The target was an HTH merR-type domain-containing protein from Bacteria candidate phyla.

Target sequence: MKLYYSISEVGSILGVEPHTIRYWEKEFKIRPKKRGRRRVYQQNNIDALLLVKELLYDQKYTISGAKRRFKEIKKTGETVIKNTLVFIRDEIAEVVDILEG

Starting binder sequence: SPLTPPQRAALAAFERNVDKLLALRREAAAFLARYRSEGGPSPEETRRFAERTRRKHDEIMDALEEIVANNPGLLMQLAKILVRKFEASQ

Backbone model:
């Protein structure tokens, strides 16, 4: 499995030019790691850029609207995941606590 | 836009770990029912189960959190998988 991607490879995946990727990184505060003088992209960076592409190209948000929606999607998804996992954790923890006396 | 192969792999891994977590929840509930019944598990069996359950829970949660952290573009899809599976398990 590939861990790191160049900006050219990310551009091929997204179907956009590298300069567009750099613009989106700046506007949406997506921060790939650097290895020497090069940006290296991990899957989380690519996934974030794909979401940006969807908002701008498919759903036709303005840059300003896309930035707000991007933040909302991340927050909402994180909150739902957190709340559901905490509920399950608390149920399992309660059982373990009872068993341990 | 269609999912990339790495995105599909991340969703599948997330789903597998959610299944493991919900199975562990069911196992914990079943064990507790035995624990409260006459002729239930021995103290040693109970201690082993509690320790194993804590370890398995921690391993599963670590895997889930890593997938979430590494896939911010999939957060809504990950949330949908989790909620769907959780609701089906109720």
């Amino acid at each position: 499995m590939k861990l790191y991607y160049s900006i050219s490879e990310v551009g091929s995946i997204l179907g956009v030019e590298p300069h567009t990727i750099r613009y989106w990184e700046k506007e949406f505060k997506i921060r790939p790691k650097k290895r020497g003088r090069r940006r290296v992209y991990q899957q989380n960076n690519i996934d974030a850029l794909l979401l940006v592409k969807e908002l701008l190209y498919d759903q036709k948000y303005t840059i300003s609207g896309a930035k707000r929606r991007f933040k909302e999607i991340k927050k909402t998804g994180e909150t739902v995941i957190k709340n559901t996992l905490v509920f399950i954790r608390d149920e399992i923890a309660e059982v373990v606590d009872i068993l341990e006396g | 836009s269609p999912l990339t192969p790495p995105q599909r792999a991340a969703l599948a891994a997330f789903e597998r770990n959610v299944d493991k977590l919900l199975a562990l929840r069911r196992e914990a509930a079943a064990f507790l029912a035995r624990y409260r019944s006459e002729g239930g598990p021995s103290p040693e069996e109970t201690r082993r189960f509690a320790e194993r359950t804590r370890r398995k829970h921690d391993e599963i949660m670590d895997a889930l959190e890593e997938i979430v952290a590494n896939n911010p573009g999939l957060l809504m899809q990950l949330a949908k998988i989790l909620v769907r599976k959780f609701e089906a398990s109720q």

All structures and binding outcomes described here were predicted by computation, and none was measured in an assay.

## Mutant 1: A50E+R54H

A50E+R54H was predicted to be very harmful compared with the starting binder, which remained the reference (the best design so far). Binder R54 had formed a salt bridge with target E100, whereas H54 rested against target V96. Binder E50 also brought a negative charge close to E100, so the pair probably traded attraction for repulsion.

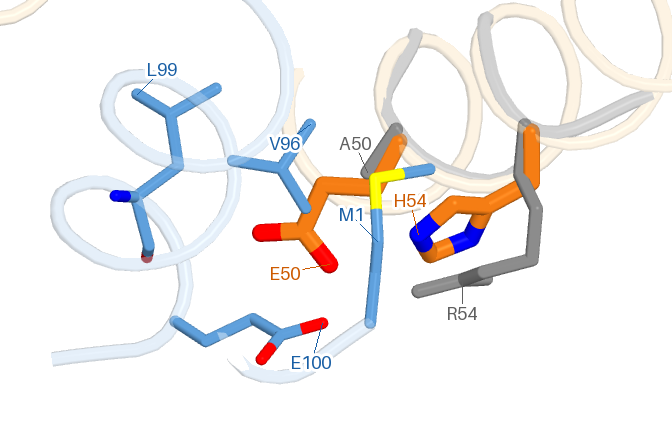
A50E+R54H near target V96, L99 and E100, with the old binder overlaid on the new pose, old side chains in gray, new ones in orange and target residues in blue. Dashes in these pictures mark polar contacts in a single prediction; the discussion ignores those that don't recur across predictions.

## Mutant 2: H57L+G73R

H57L+G73R was computed to be favorable and became the reference. Binder L57 kept the histidine's contacts with target R89 and I92, and a nonpolar side chain may have suited their hydrocarbon portions better. Binder G73 had hardly reached the target, while R73 lay against target D47 and L51. Binder R54 also gained a salt bridge to target D97.

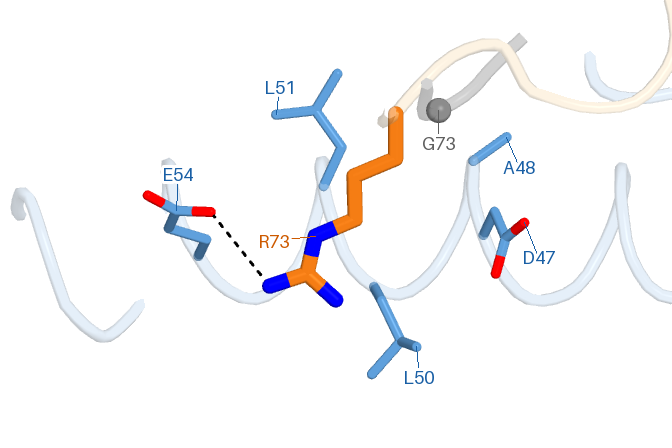
G73R beside target D47, L51 and E54.

## Mutant 3: Q7E+P43R

Q7E+P43R was predicted to be harmless but brought no gain, so it was not kept. Binder Q7's hydrogen bond to target D47 gave way to a close approach of two acids, with no evident net cost. Binder position 43 had no lasting contact with the target as either residue.

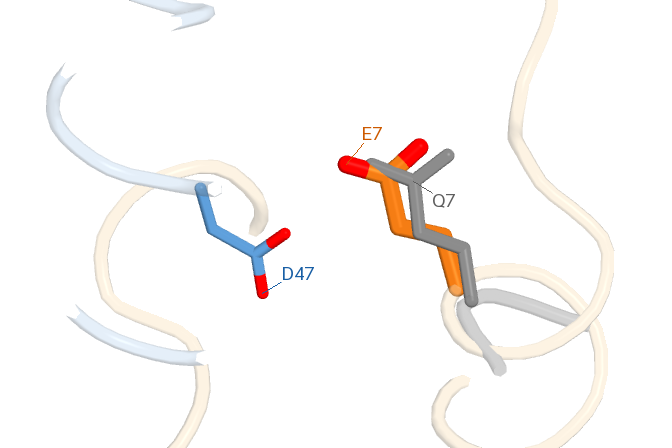
Q7E beside target D47.

## Mutant 4: L75V+L82V

The computed effect of L75V+L82V was neutral, and the reference stood. Binder V75 lost the leucine's contact with target K74 but retained G77 and E78, and binder V82 still met target I81, T84 and L85. The shorter side chains apparently preserved enough nonpolar contact.

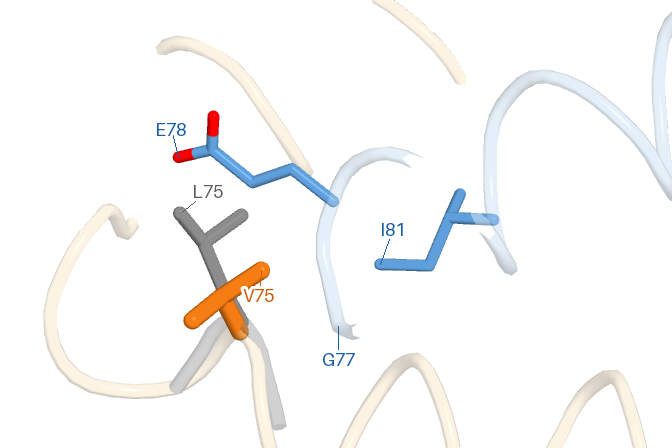
L75V with target G77, E78 and I81.

## Mutant 5: F49L+A50K

F49L+A50K was predicted to be harmful and was dropped. The ring of binder F49 had touched target L99, whereas L49 only grazed V96. Binder position 50 switched from target E100 to V96, and binder R54 lost its salt bridge to E100, which the new lysine did not take over. Either replacement could have been responsible.

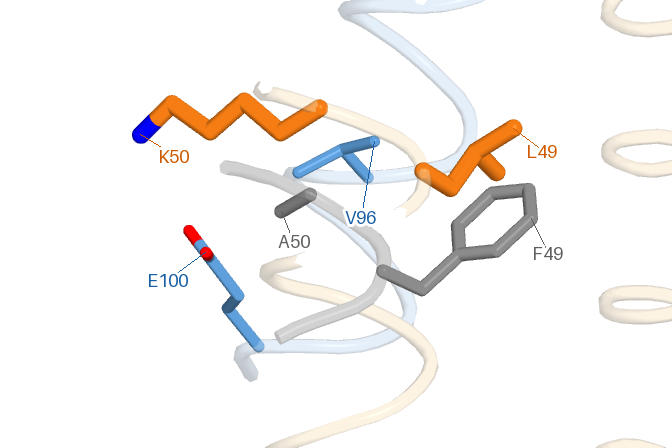
F49L+A50K near target V96 and E100.

## Mutant 6: P6A+Q7E

Predicted to be harmless, P6A+Q7E left the reference unchanged. Binder P6 had touched target M1 and binder Q7 had hydrogen-bonded to target D47, but neither new residue held a steady contact. This end of the binder's first helix therefore seemed to contribute little.

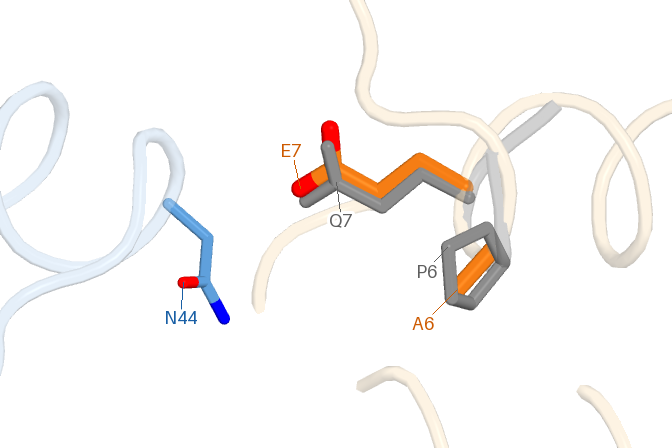
P6A+Q7E with target N44.

## Mutant 7: R54K+L82Q

R54K+L82Q was computed to be unfavorable and was discarded. Binder K54 kept the salt bridge to target E100 but not the one to D97. Binder Q82 gained a hydrogen bond to target T84 while losing the leucine's contact with L85. Placing an amide on this largely nonpolar patch may have been costly, as may the lost charge pair.

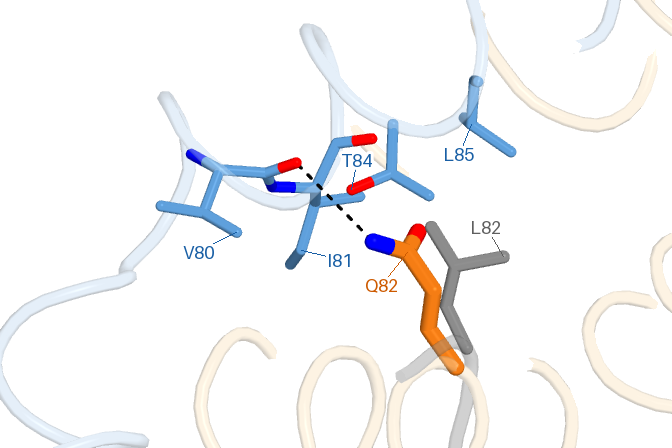
L82Q among target V80, I81, T84 and L85.

## Mutant 8: N70T+R73F

N70T+R73F was predicted to be harmful, so the reference stayed. Binder T70 lost the asparagine's faint contact with target N44. Binder F73 kept target D47 and exchanged L51 for target N44, A48 and F70, while binder S1 gained hydrogen bonding to target D58. These contacts did not clearly explain the decline.

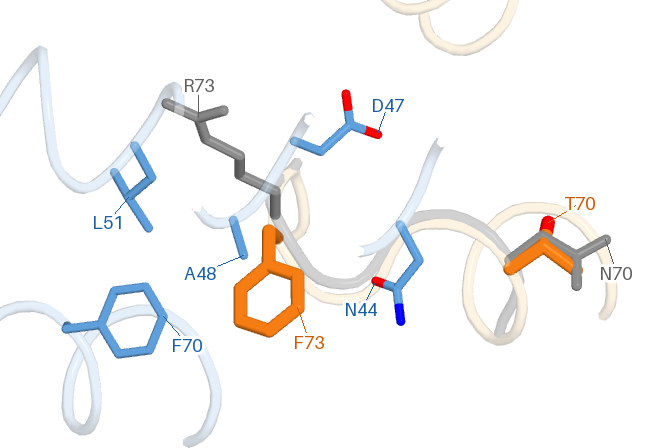
N70T+R73F near target N44, D47, A48, L51 and F70.

## Mutant 9: L21R+Y35N

L21R+Y35N was computed to be strongly unfavorable and was set aside. Binder R21 kept the leucine's contact with target I88 and added a salt bridge to E91, and binder N35 still touched target L99. However, the binder shifted, and its A28 and L32 lost target V95 and I98, respectively. The new polar groups plausibly disturbed the fit along this hydrophobic stripe.

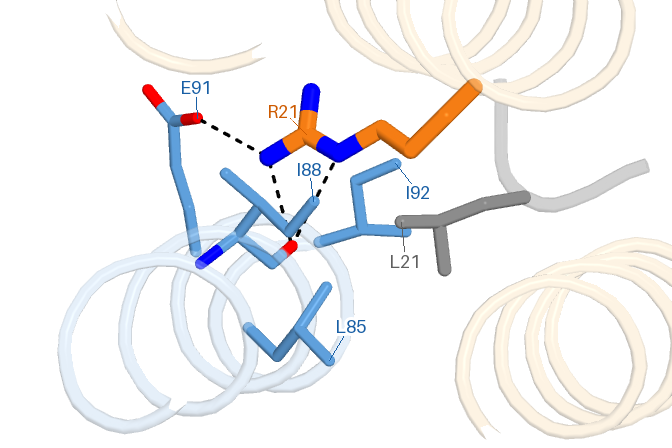
L21R among target L85, I88, E91 and I92.

## Mutant 10: E66S+R73G

E66S+R73G was predicted to be harmless, though it was not adopted. Binder position 66 had no stable target contact before or after. Returning binder position 73 to glycine removed the contact with target L51 and left only a light touch on D47. That tolerance suggested that H57L had supplied most of the gain in mutant 2.

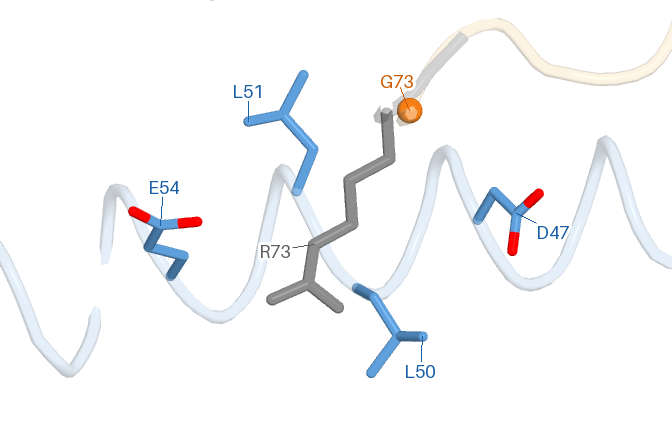
R73G beside target D47, L50, L51 and E54.

## Mutant 11: L21F+R73K

L21F+R73K was computed to be neutral and did not displace the reference. Binder F21 reached beyond target I88 to L85, R89 and I92, while binder K73 left target D47 and L51 for N44. There seemed to be room for a larger hydrophobic residue at binder position 21, although the pair yielded no net benefit.

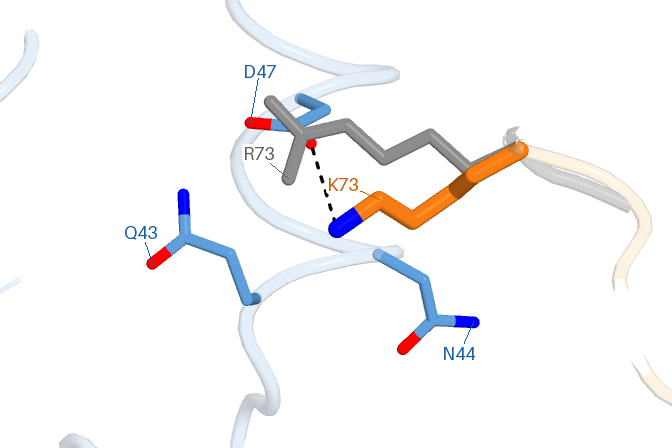
R73K near target Q43, N44 and D47.

## Mutant 12: N70A+N71F

N70A+N71F was predicted to be helpful and joined H57L+G73R in the reference. Both binder asparagines had only brushed target N44. Now binder A70 made a main-chain hydrogen bond with the backbone of N44, and F71, in the adjoining loop, lay against target Q43 and D47. Binder R73 also gained a backbone hydrogen bond to D47, suggesting that the whole turn sat more snugly.

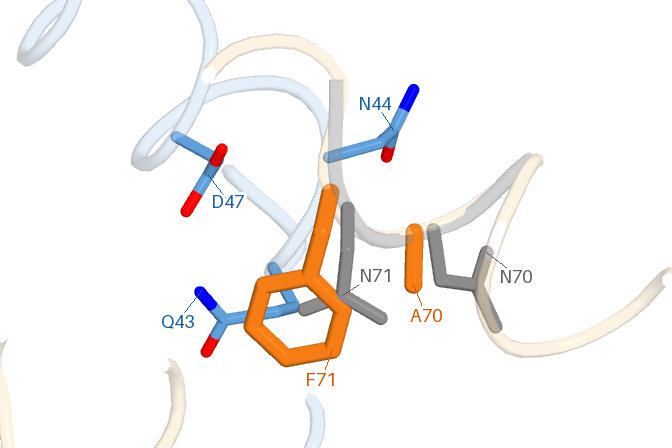
N70A+N71F beside target Q43, N44 and D47.

## Mutant 13: P72Y+L82S

P72Y+L82S was computed to be highly unfavorable and was not retained. Binder Y72 gave up the proline's contact with target D47, reached target F70 and hydrogen-bonded to target K74. Binder S82 scarcely reached target I81, T84 and L85, which leucine had covered. Lost nonpolar contact there would fit the earlier valine and glutamine mutants, though the tyrosine could have contributed.

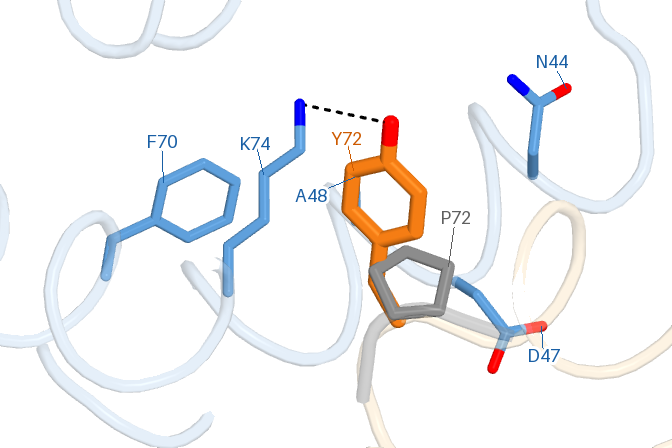
P72Y among target D47, A48, F70 and K74.

## Mutant 14: F31M+V68L

F31M+V68L was predicted to be very harmful, and the reference held. Binder position 31 still touched target L99, and binder position 68 still touched target I81, so the contacts did not account for the large drop. Side-chain shape may have mattered at one or both sites.

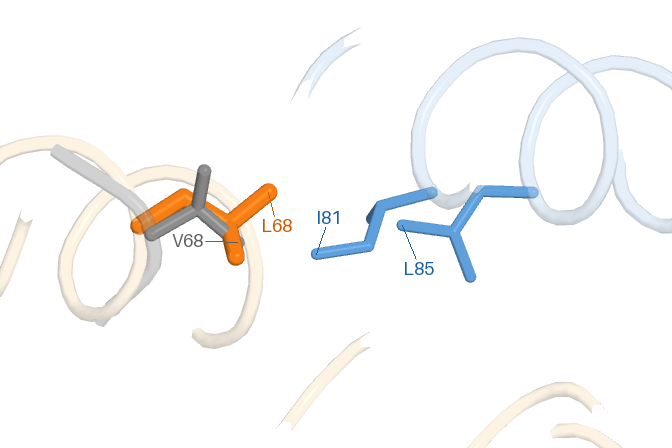
V68L beside target I81 and L85.

## Mutant 15: A70K+L78M

A70K+L78M was predicted to be harmless and was not carried forward. Binder K70 lost the backbone hydrogen bond with target N44, while binder M78 met target I81 more fully than leucine had. The changes may have offset each other, or both may have mattered little.

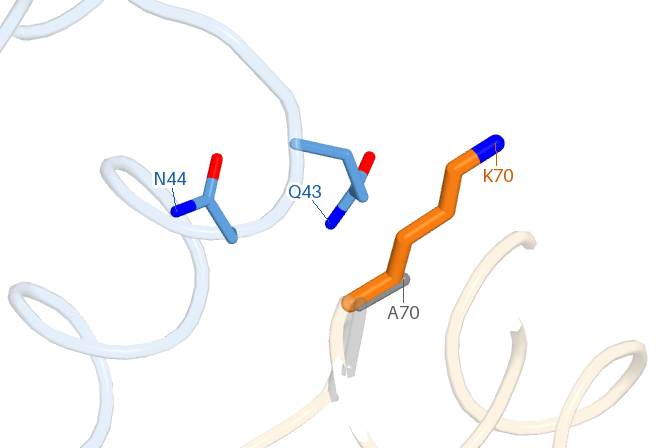
A70K near target Q43 and N44.

## Mutant 16: R73G+L74E

Computed to be unfavorable, R73G+L74E was dropped. In this reference, binder R73 had touched target D47, L50 and L51 and formed a salt bridge with E54. Glycine only skimmed D47, and binder E74 lost the leucine's marginal contact with it. Binder A70, F71 and P72 also lost contacts with target N44 or D47. Since R73G had been tolerated in mutant 10, either arginine mattered more beside the remodelled turn or L74E was costly near acidic D47.

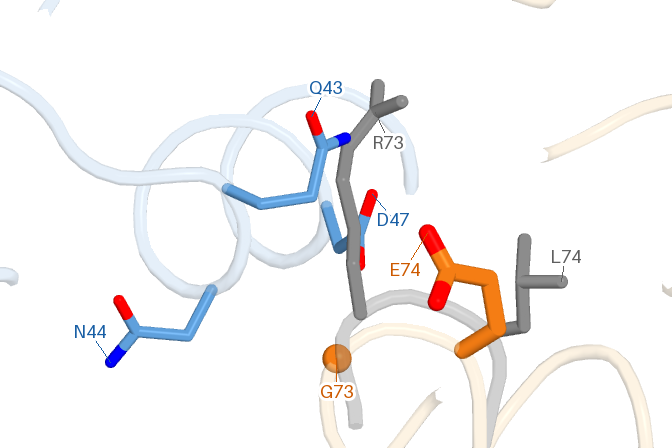
R73G+L74E with target Q43, N44 and D47.

## Mutant 17: Q7E+T53I

Q7E+T53I was predicted to be helpful and became the reference. Binder E7 stayed against target D47, with like charges in place of a hydrogen bond. Binder I53 touched target V96 as threonine had, but offered it a wholly nonpolar side chain. Because mutants 3 and 6 had carried Q7E without benefit, T53I was the likelier source of the gain, although it was never tested alone.

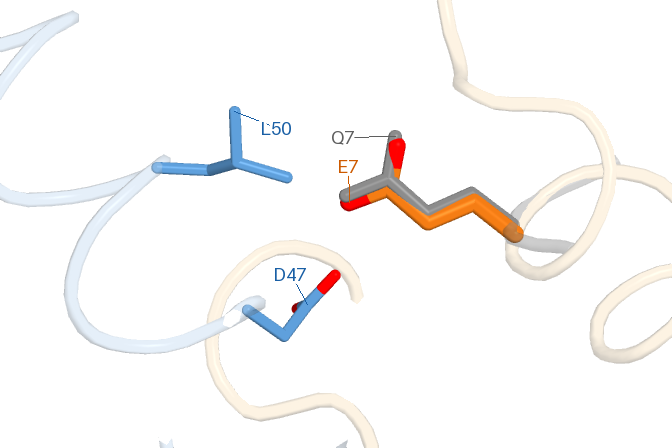
Q7E near target D47 and L50.

## The final design

Mutant 17 was the best design overall, carrying Q7E+T53I+H57L+N70A+N71F+G73R. It was computed to be far more favorable than the starting binder, and its interface was predicted with confidence.

Final binder sequence: SPLTPPERAALAAFERNVDKLLALRREAAAFLARYRSEGGPSPEETRRFAERIRRKLDEIMDALEEIVAAFPRLLMQLAKILVRKFEASQ

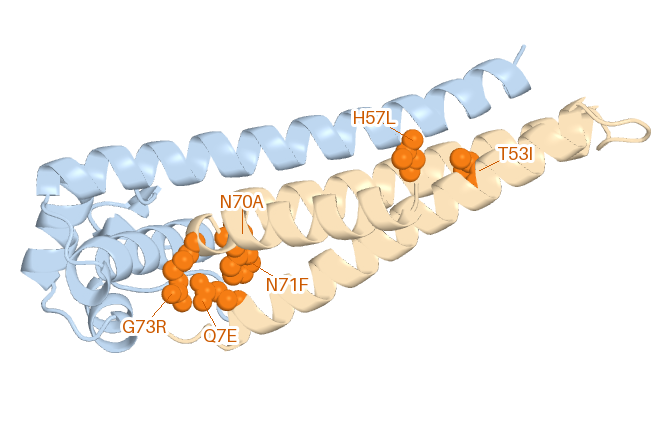
The final complex, with the target in pale blue, the binder in pale orange and side chains that differ from the start as orange spheres.

## What the predictions favored

The predictions favored nonpolar side chains along the target's helical stripe of I81, L85, I88, I92, V95, V96 and L99. Binder L21, I53, L57 and L82 covered much of it, with V68 at target I81 and the aromatic F31, Y35 and F49 around target L99. At its edge, binder R25 and R54 paired with target E91 and E100. Near target N44 and D47, the preferred binder turn combined a small A70, an aromatic F71 and a long, basic R73.

Replacements always came in pairs, so lessons about single positions remained inferences. The predictions argued against polar residues at binder positions 21 and 82, an acid facing target E100, and loss of binder R54 or the rings around target L99. Even conservative hydrophobic replacements could be costly, and a new hydrogen bond or salt bridge did not rescue mutants that gave up nonpolar contact along the stripe.